Mutating a minibinder against bacterial muconolactone delta-isomerase

Target sequence: MEFMVLIKNTYPADGDKDLLASLTKAESARATVLANEGVIKKIWRRPGQKSNVGIWVAADATQLHAAISSLPFFPWLETEIWPLAEHPNDPKRYGEIK

Starting binder: SNYDPFLDSMSLERLKQLLQALRKALRSLARQLRKMASKNGKGGESREEAEEKLRETMEELRPVIAFVQKHIKKKEEAERENQ

Here is the predicted structure of the unmutated complex.
Amino acid sequence: MEFMVLIKNTYPADGDKDLLASLTKAESARATVLANEGVIKKIWRRPGQKSNVGIWVAADATQLHAAISSLPFFPWLETEIWPLAEHPNDPKRYGEIK
Amino acid sequence: SNYDPFLDSMSLERLKQLLQALRKALRSLARQLRKMASKNGKGGESREEAEEKLRETMEELRPVIAFVQKHIKKKEEAERENQ
Repeated sequence: MEFMVLIKNTYPADGDKDLLASLTKAESARATVLANEGVIKKIWRRPGQKSNVGIWVAADATQLHAAISSLPFFPWLETEIWPLAEHPNDPKRYGEIK
Repeated sequence: SNYDPFLDSMSLERLKQLLQALRKALRSLARQLRKMASKNGKGGESREEAEEKLRETMEELRPVIAFVQKHIKKKEEAERENQ
């Protein structure tokens, strides 16, 4: 299944900066692995915000939660999630274009 | 004596969530590193640089995990003493 996932990072502005640096490095590394596994299909920065939106691929909500909860920043992540179904009028995703 | 005041201000539940996330991330990085090493390759310098960066990230993560675990134990002990 594909999910649209919006993630906002609420790590405090006055939070520990050394921990922030460590978590940022680990988050980037973990996200890269998720992308290589096809779990993160695409991700965009939202301009002017400490948030992103992406398309995630998981078998179900439980597996999606396991993937998101494995991100180092998880205690500070606020998420909005929309499960996505196939649409018959999608011109590009169901065998028409590569 | 080297406790991070920021971790001390976090709830036990958030510290446990952090520990769980960090351990899962570390295991994932270790699995990725093993996968890269087992893929005998002509990756050369580029692959070696990626492996080194991954190892560095893992080595920096281990003491963070240990420190978070220490804070969890401290908070659990303090909560038992207050019952």

None of these binders was made or assayed, so all structures and effects on binding are computed predictions.

Mutant 1. The variant changing binder aspartate 4 to tyrosine was predicted to engage the target far less strongly than the starting design, the initial reference. Asp4, in helix 1, had no stable contact, and the tyrosine only grazed target Asp16. Meanwhile, binder Leu22 lost its packing on target Pro72, and binder Ala25 its packing on target Arg30. The ring apparently gained too little to offset that disturbance in helix 2.

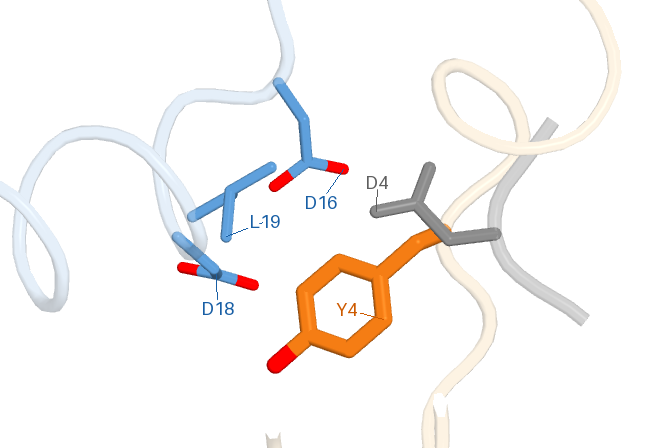
Aspartate 4 to tyrosine near target Asp16, Asp18 and Leu19, with the old side chain gray, the new one orange and target residues blue. Only one of the repeated predictions is pictured each time, with dashes for its possible hydrogen bonds; the description keeps to bonds found in a majority of the models.

Mutant 2. Changing glutamate 60 to serine and leucine 61 to proline was likely a major setback. In helix 3, Glu60 had formed a salt bridge with target Lys25, and Leu61 had packed on target Ala26. The mutant could not be placed on the target with confidence. Serine removes the charge and proline tends to break helices, so either could have been responsible.

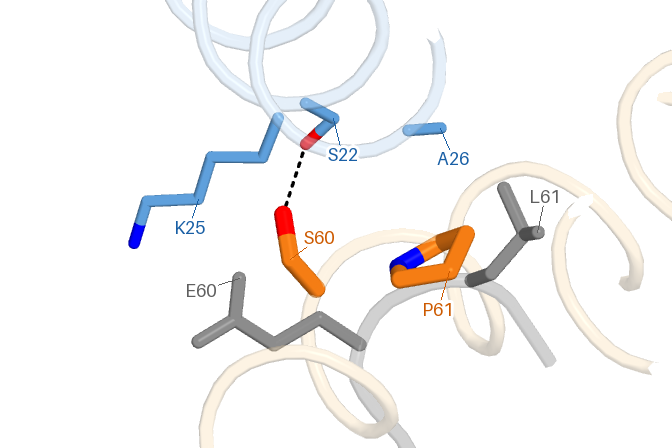
Glutamate 60 to serine and leucine 61 to proline, with target Ser22, Lys25 and Ala26.

Mutant 3. With serine 28 changed to glutamine, the binder was expected to be much inferior. Ser28, in helix 2, had both packed against target Arg30 and hydrogen bonded to it, whereas glutamine kept only the packing. The longer side chain may have been awkward to fit so close to the arginine.

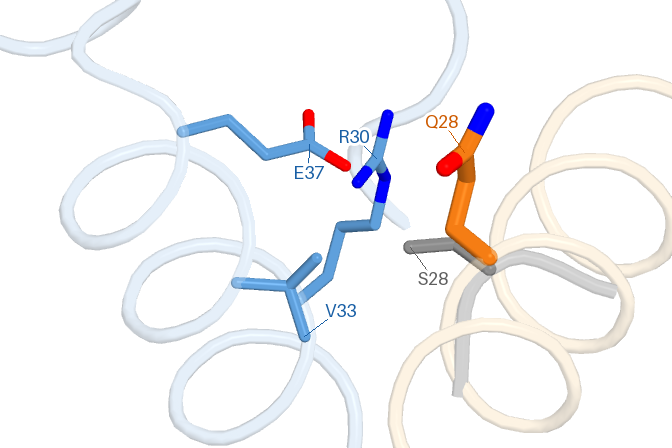
Serine 28 to glutamine, with target Arg30, Val33 and Glu37.

Mutant 4. The variant combining leucine 29 to alanine with glutamate 56 to aspartate engaged the target less strongly than the reference in the model. Leu29 in helix 2 had packed on target Ala29, and Glu56 in helix 3 had formed a salt bridge with target Lys25. Neither shorter replacement held a contact, and binder Leu22 lost target Pro72. Binder Thr57 shifted from target Lys25 to Ala26 and Glu60 gained a hydrogen bond to target Ser22, apparently without making up for the lost reach.

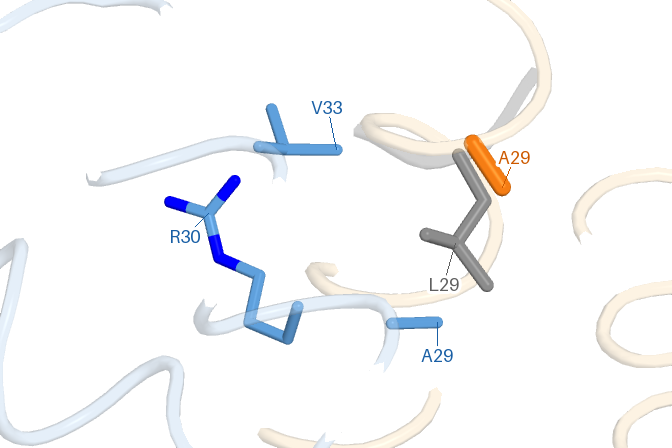
Leucine 29 to alanine, with target Ala29, Arg30 and Val33.

Mutant 5. Glutamine 32 to phenylalanine was likely an improvement. Gln32, in helix 2, had packed on target Val33, and the ring covered both Val33 and Asn36. In helix 3, binder Leu54 picked up target Ala29 and Thr57 picked up target Ala26. A broad nonpolar face probably suited the exposed valine better than an amide did. This mutant became the reference.

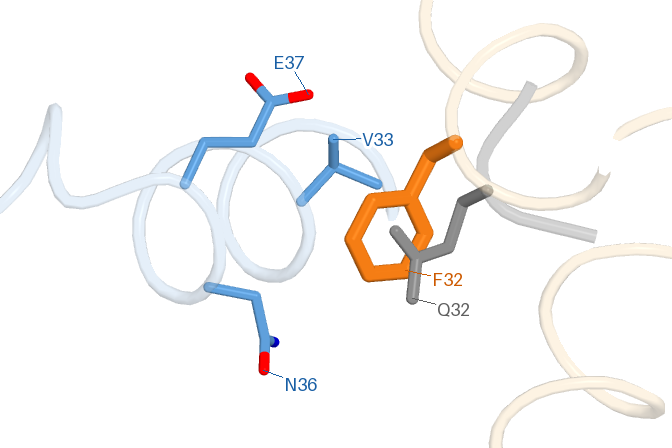
Glutamine 32 to phenylalanine, with target Val33, Asn36 and Glu37.

Mutant 6. With leucine 18 changed to glutamine and phenylalanine 32 to valine, the binder was predicted to be far inferior. Leu18, in helix 2, had rested on target Pro75 and Trp76, and Phe32 on target Val33 and Asn36. No reliable binding arrangement emerged. One mutation put a polar group against nonpolar rings and the other shrank a hydrophobic contact, and their effects could not be separated.

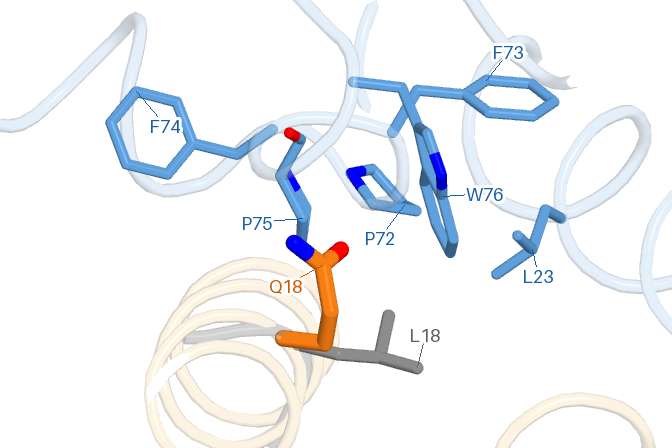
Leucine 18 to glutamine, laid onto the earlier design's pose, with target Leu23, Pro72, Phe74, Pro75 and Trp76.

Mutant 7. The variant carrying methionine 10 to tyrosine and alanine 25 to glycine was computed to engage the target far more weakly than the reference. Met10, in the loop after helix 1, had packed on target Trp76, and Ala25 in helix 2 on target Pro72. The mutant's position on the target was uncertain. A stiff ring might have fitted poorly beside the tryptophan, or glycine might have loosened the helix while removing a useful methyl group.

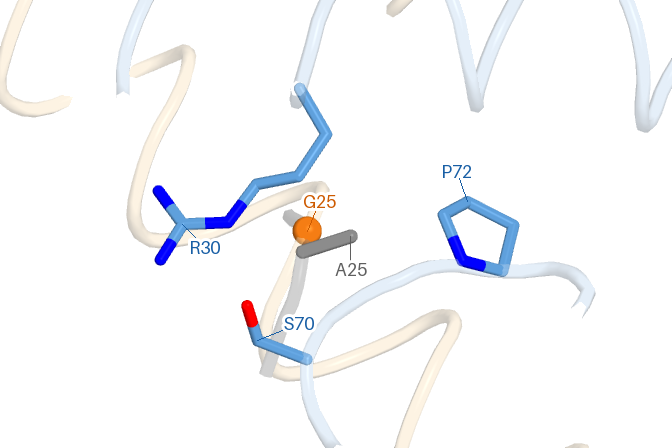
Alanine 25 to glycine, with target Arg30, Ser70 and Pro72.

Mutant 8. Phenylalanine 32 to methionine was likely a large setback. Methionine still reached target Val33 and Asn36, though binder Leu54 lost target Ala29. So small a change in contacts did not explain the size of the drop, but a flat, rigid ring may have covered this patch better than a flexible chain.

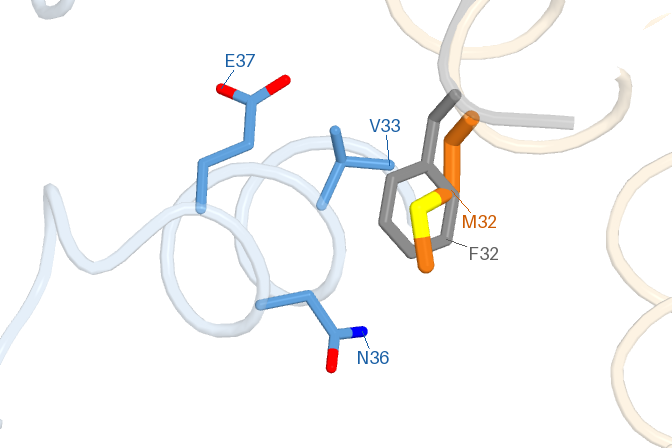
Phenylalanine 32 to methionine, with target Val33, Asn36 and Glu37.

Mutant 9. With leucine 54 changed to phenylalanine and leucine 61 to tyrosine, the modelled binder proved much inferior. Position 54 traded target Ala29 for Thr32, while Tyr61 stayed on target Ala26 and added a hydrogen bond to its backbone. Binder Gln17 gained target Pro75, but Thr57 lost its packing on target Lys25 and Ala26, and Glu60 its packing on Lys25. Together, the larger rings may have pushed helix 3 out of place.

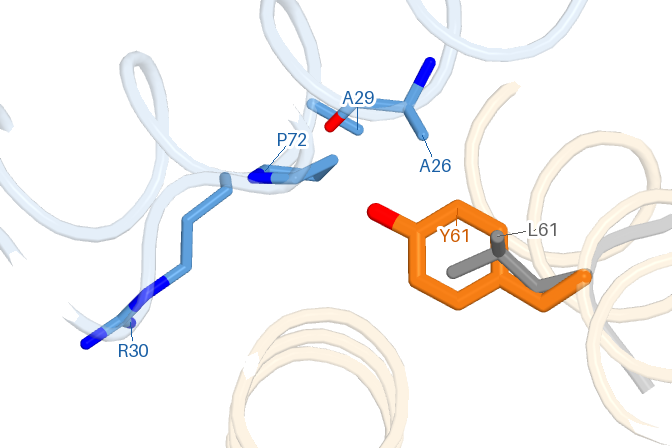
Leucine 61 to tyrosine, with target Ala26, Ala29, Arg30 and Pro72.

Mutant 10. The leucine 22 to methionine variant was predicted to engage the target about as strongly as the reference. Leu22, in helix 2, had packed on target Pro72, whereas methionine lay against target Leu23. Binder Ala21 took up Pro72, and Leu18 also reached Leu23. One hydrophobic arrangement seemed to substitute for another, and the reference kept its leucine.

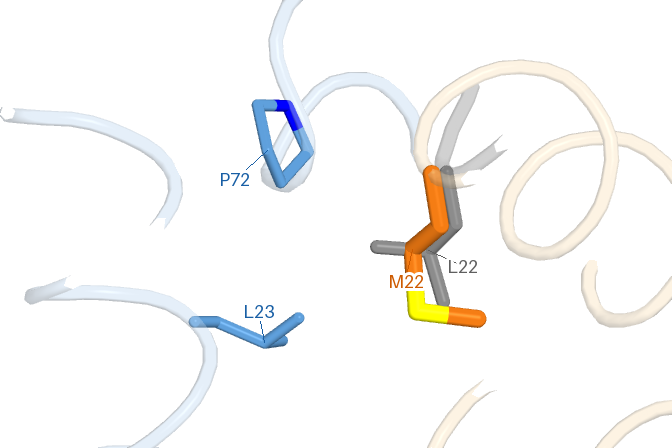
Leucine 22 to methionine, with target Leu23 and Pro72.

Mutant 11. Arginine 14 to isoleucine together with leucine 22 to phenylalanine was likely a severe setback. Arg14, in helix 2, had hydrogen bonded to the backbone of target Pro75 and packed on Trp76, while isoleucine only packed on Pro75. Phe22 left target Pro72 for Leu19, Ser22, Leu23 and Ala26. Binder Leu18 moved off target Pro75 and Trp76 onto Leu19, and Lys24 lost its hydrogen bond to target Ser69. The new packing seemed a poor exchange for the hold on this stretch, though neither mutation could be blamed alone.

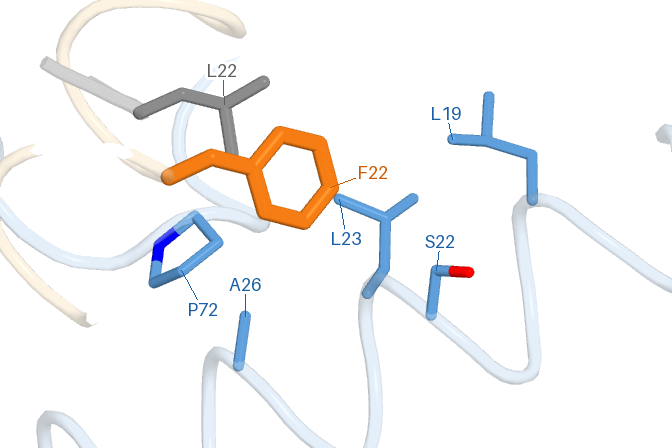
Leucine 22 to phenylalanine, with target Leu19, Ser22, Leu23, Ala26 and Pro72.

Mutant 12. With tyrosine 3 changed to phenylalanine and phenylalanine 32 to valine, the binder was expected to be far inferior. Phe3, in helix 1, packed on target Asp16, Asp18 and Leu19 as tyrosine had. Val32 kept target Val33 but fell short of Asn36. Binder Leu22 also lost target Pro72, and Leu54 and Thr57 lost target Ala29. Given mutant 8, removing the ring at position 32 was the likelier cause, although it was not isolated here.

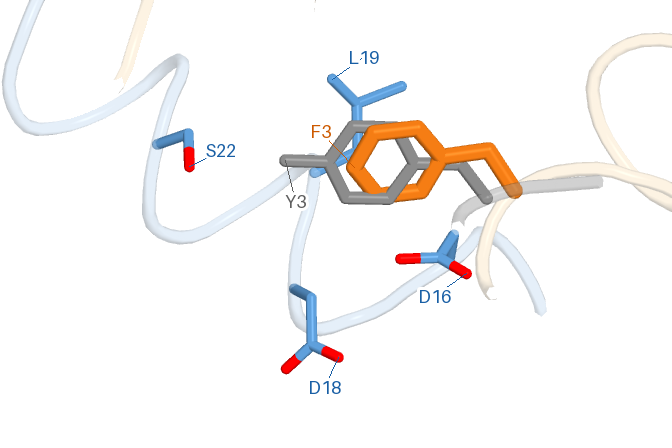
Tyrosine 3 to phenylalanine, with target Asp16, Asp18, Leu19 and Ser22.

Mutant 13. The lysine 24 to histidine variant engaged the target less strongly than the reference, according to the prediction. Lys24, in helix 2, had hydrogen bonded to target Ser69 and packed on Ser70. Histidine kept only the packing, presumably because its shorter, stiffer side chain could not place a donor near Ser69.

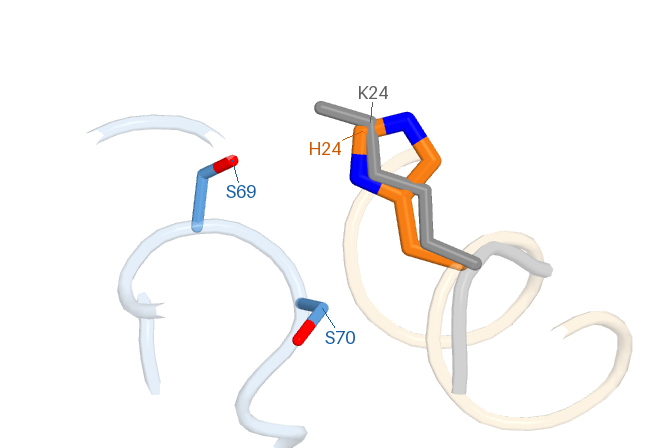
Lysine 24 to histidine, with target Ser69 and Ser70.

Mutant 14. Leucine 29 to phenylalanine was likely an improvement. Leucine had packed only on target Ala29, but the ring spread across Ala29, Arg30 and Val33, while binder Leu54 gave up Ala29. The target's small alanine probably left room for a ring to lie against the valine and the nonpolar stem of the arginine. This mutant became the reference, with phenylalanine at both 29 and 32.

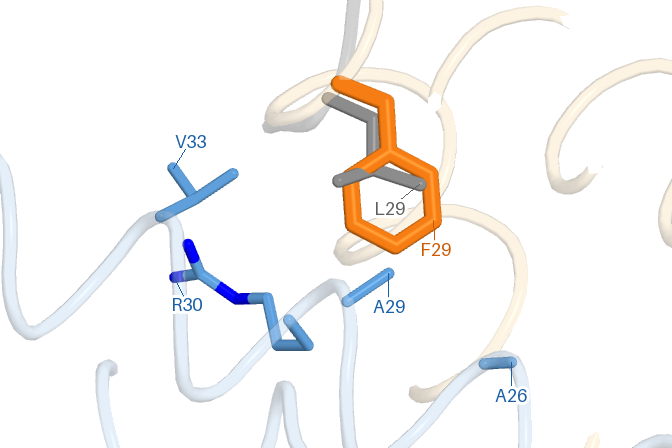
Leucine 29 to phenylalanine, with target Ala26, Ala29, Arg30 and Val33.

Mutant 15. With tyrosine 3 changed to methionine and serine 28 to glycine, the binder was predicted to be superior. Met3 preserved the backbone hydrogen bond to target Asp16 and the packing on Asp16, Asp18 and Leu19. Gly28 gave up serine's hydrogen bond to target Arg30 and only brushed Arg30 and Val33, while binder Arg31 came close to the like-charged Arg30. These contacts did not account for the gain, and neither mutation could be credited alone. The serine's bond was evidently dispensable here, which suggested that bulk had been the trouble in mutant 3. Both mutations were carried into the new reference.

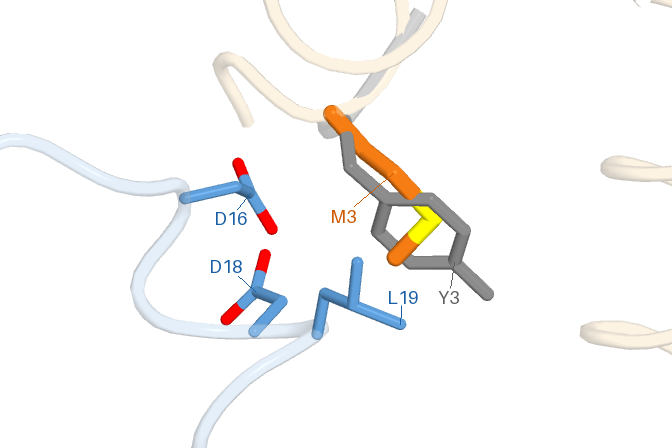
Tyrosine 3 to methionine, with target Asp16, Asp18 and Leu19.

Mutant 16. The arginine 14 to lysine variant was computed to engage the target about as strongly as the reference. Lysine packed on target Pro75, without arginine's hydrogen bond to that residue's backbone or its contact with Trp76. Those interactions seemed replaceable, at least by another long, positive side chain. The reference kept arginine.

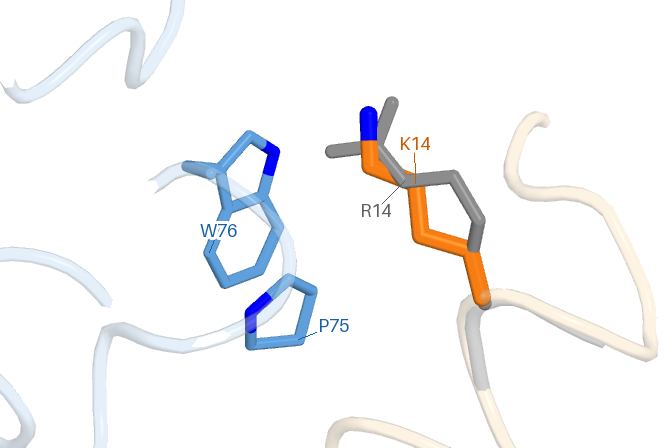
Arginine 14 to lysine, with target Pro75 and Trp76.

Mutant 17. Threonine 57 to isoleucine with valine 64 to isoleucine, both in helix 3, was likely a major setback. Thr57 had packed on target Lys25 and Ala26, and isoleucine kept only Lys25. Position 64 went from skimming target Leu19 and Ser22 to packing on Ser22. Binder Phe29 gained target Thr32, but Arg14 lost target Trp76, Gln17 and Leu18 lost target Pro75, and Lys24 approached the like-charged target Arg30. The extra bulk may have tilted the binder.

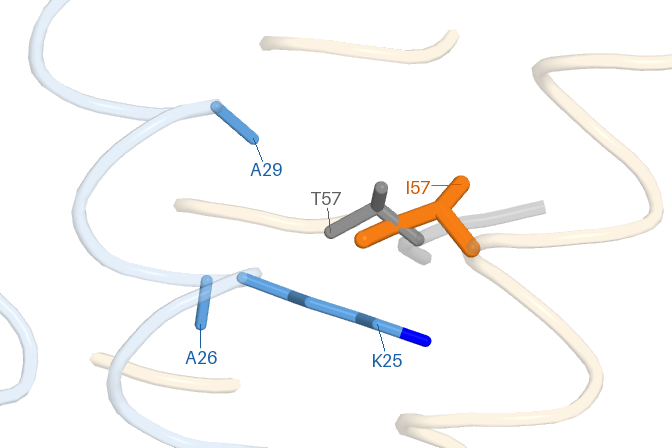
Threonine 57 to isoleucine, with target Lys25, Ala26 and Ala29.

Mutant 18. With alanine 21 changed to tyrosine and threonine 57 to tryptophan, the binder was expected to be far inferior. Ala21, in helix 2, had lightly touched target Ser69, Ser70, Leu71, Pro72 and Phe74, while Thr57 had sat on target Lys25 and Ala26. The modelling gave no trustworthy complex. Both small residues had faced the target closely, so either large ring could have clashed.

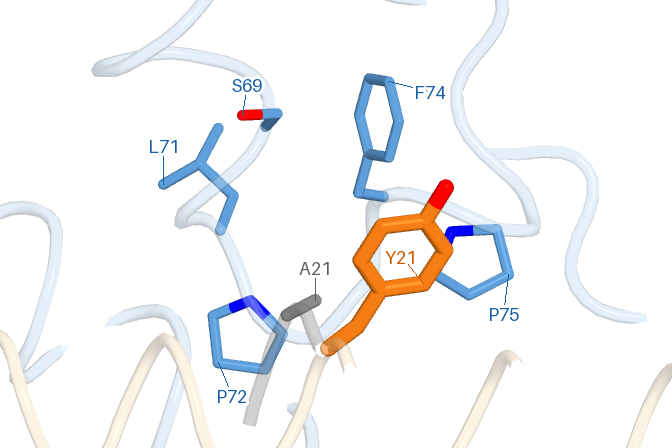
Alanine 21 to tyrosine, with target Ser69, Leu71, Pro72, Phe74 and Pro75.

Mutant 19. The variant with only threonine 57 to isoleucine was predicted to engage the target less strongly than the reference. Isoleucine again kept target Lys25 and lost Ala26. Binder Arg14 shifted its packing from target Trp76 to Pro75, Gln17 and Leu18 lost Pro75, and Lys24 moved against target Arg30. This mutation alone thus reproduced much of the rearrangement in mutant 17, where the isoleucine at 64 probably deepened the loss.

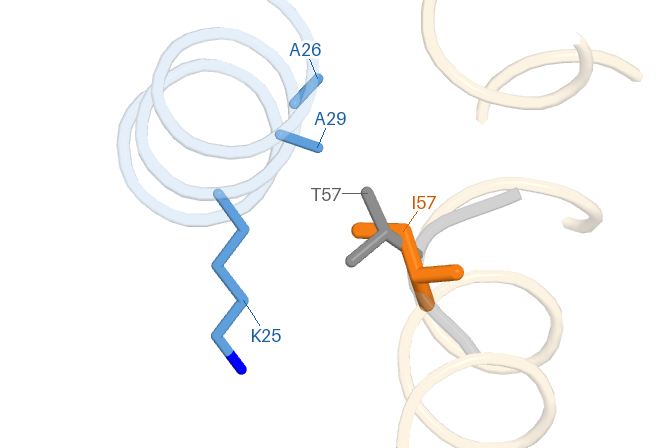
Threonine 57 to isoleucine as a single mutation, with target Lys25, Ala26 and Ala29.

The best design overall was mutant 15, which had a confidently modelled interface and was predicted to bind far better than the starting design. It carried tyrosine 3 to methionine, serine 28 to glycine, leucine 29 to phenylalanine and glutamine 32 to phenylalanine.

Final binder: SNMDPFLDSMSLERLKQLLQALRKALRGFARFLRKMASKNGKGGESREEAEEKLRETMEELRPVIAFVQKHIKKKEEAERENQ

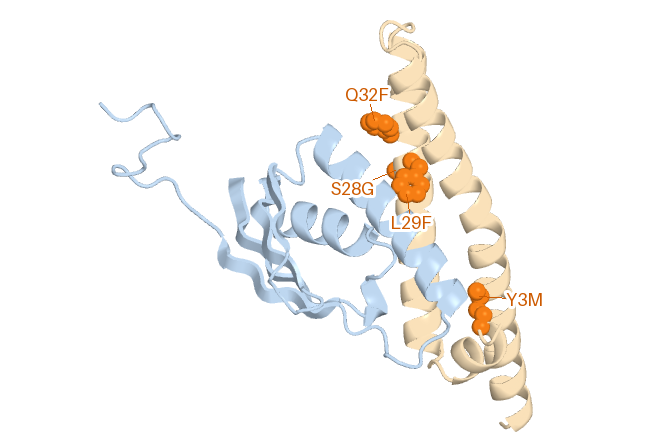
The whole final complex, with the target pale blue, the binder pale orange and the side chains that differ from the start as orange spheres.

For this target, the predictions most clearly favored aromatic rings at binder positions 29 and 32, covering target Ala29, Arg30, Val33 and Asn36. The favored design also laid the nonpolar Met3, Phe6, Met10 and Leu18 over the patch running from target Leu19 to Pro75 and Trp76, with Leu22 and Ala25 on target Pro72. Methionine served equally well at 22, as did lysine for arginine at 14. Among polar contacts, the predictions favored a long donor at 24 for target Ser69, and the best design retained Glu60 opposite target Lys25, with Leu61 on the neighboring Ala26.

The models favored small side chains at 28 and 57 and, on the weaker evidence of paired mutations, alanine at 21 and 25. They argued against tyrosine at 4, losing the ring at 32, and putting extra bulk or proline on the binding face of helix 3. New contacts generally failed to help when they came with a weaker hold on target Pro72, Pro75 and Trp76.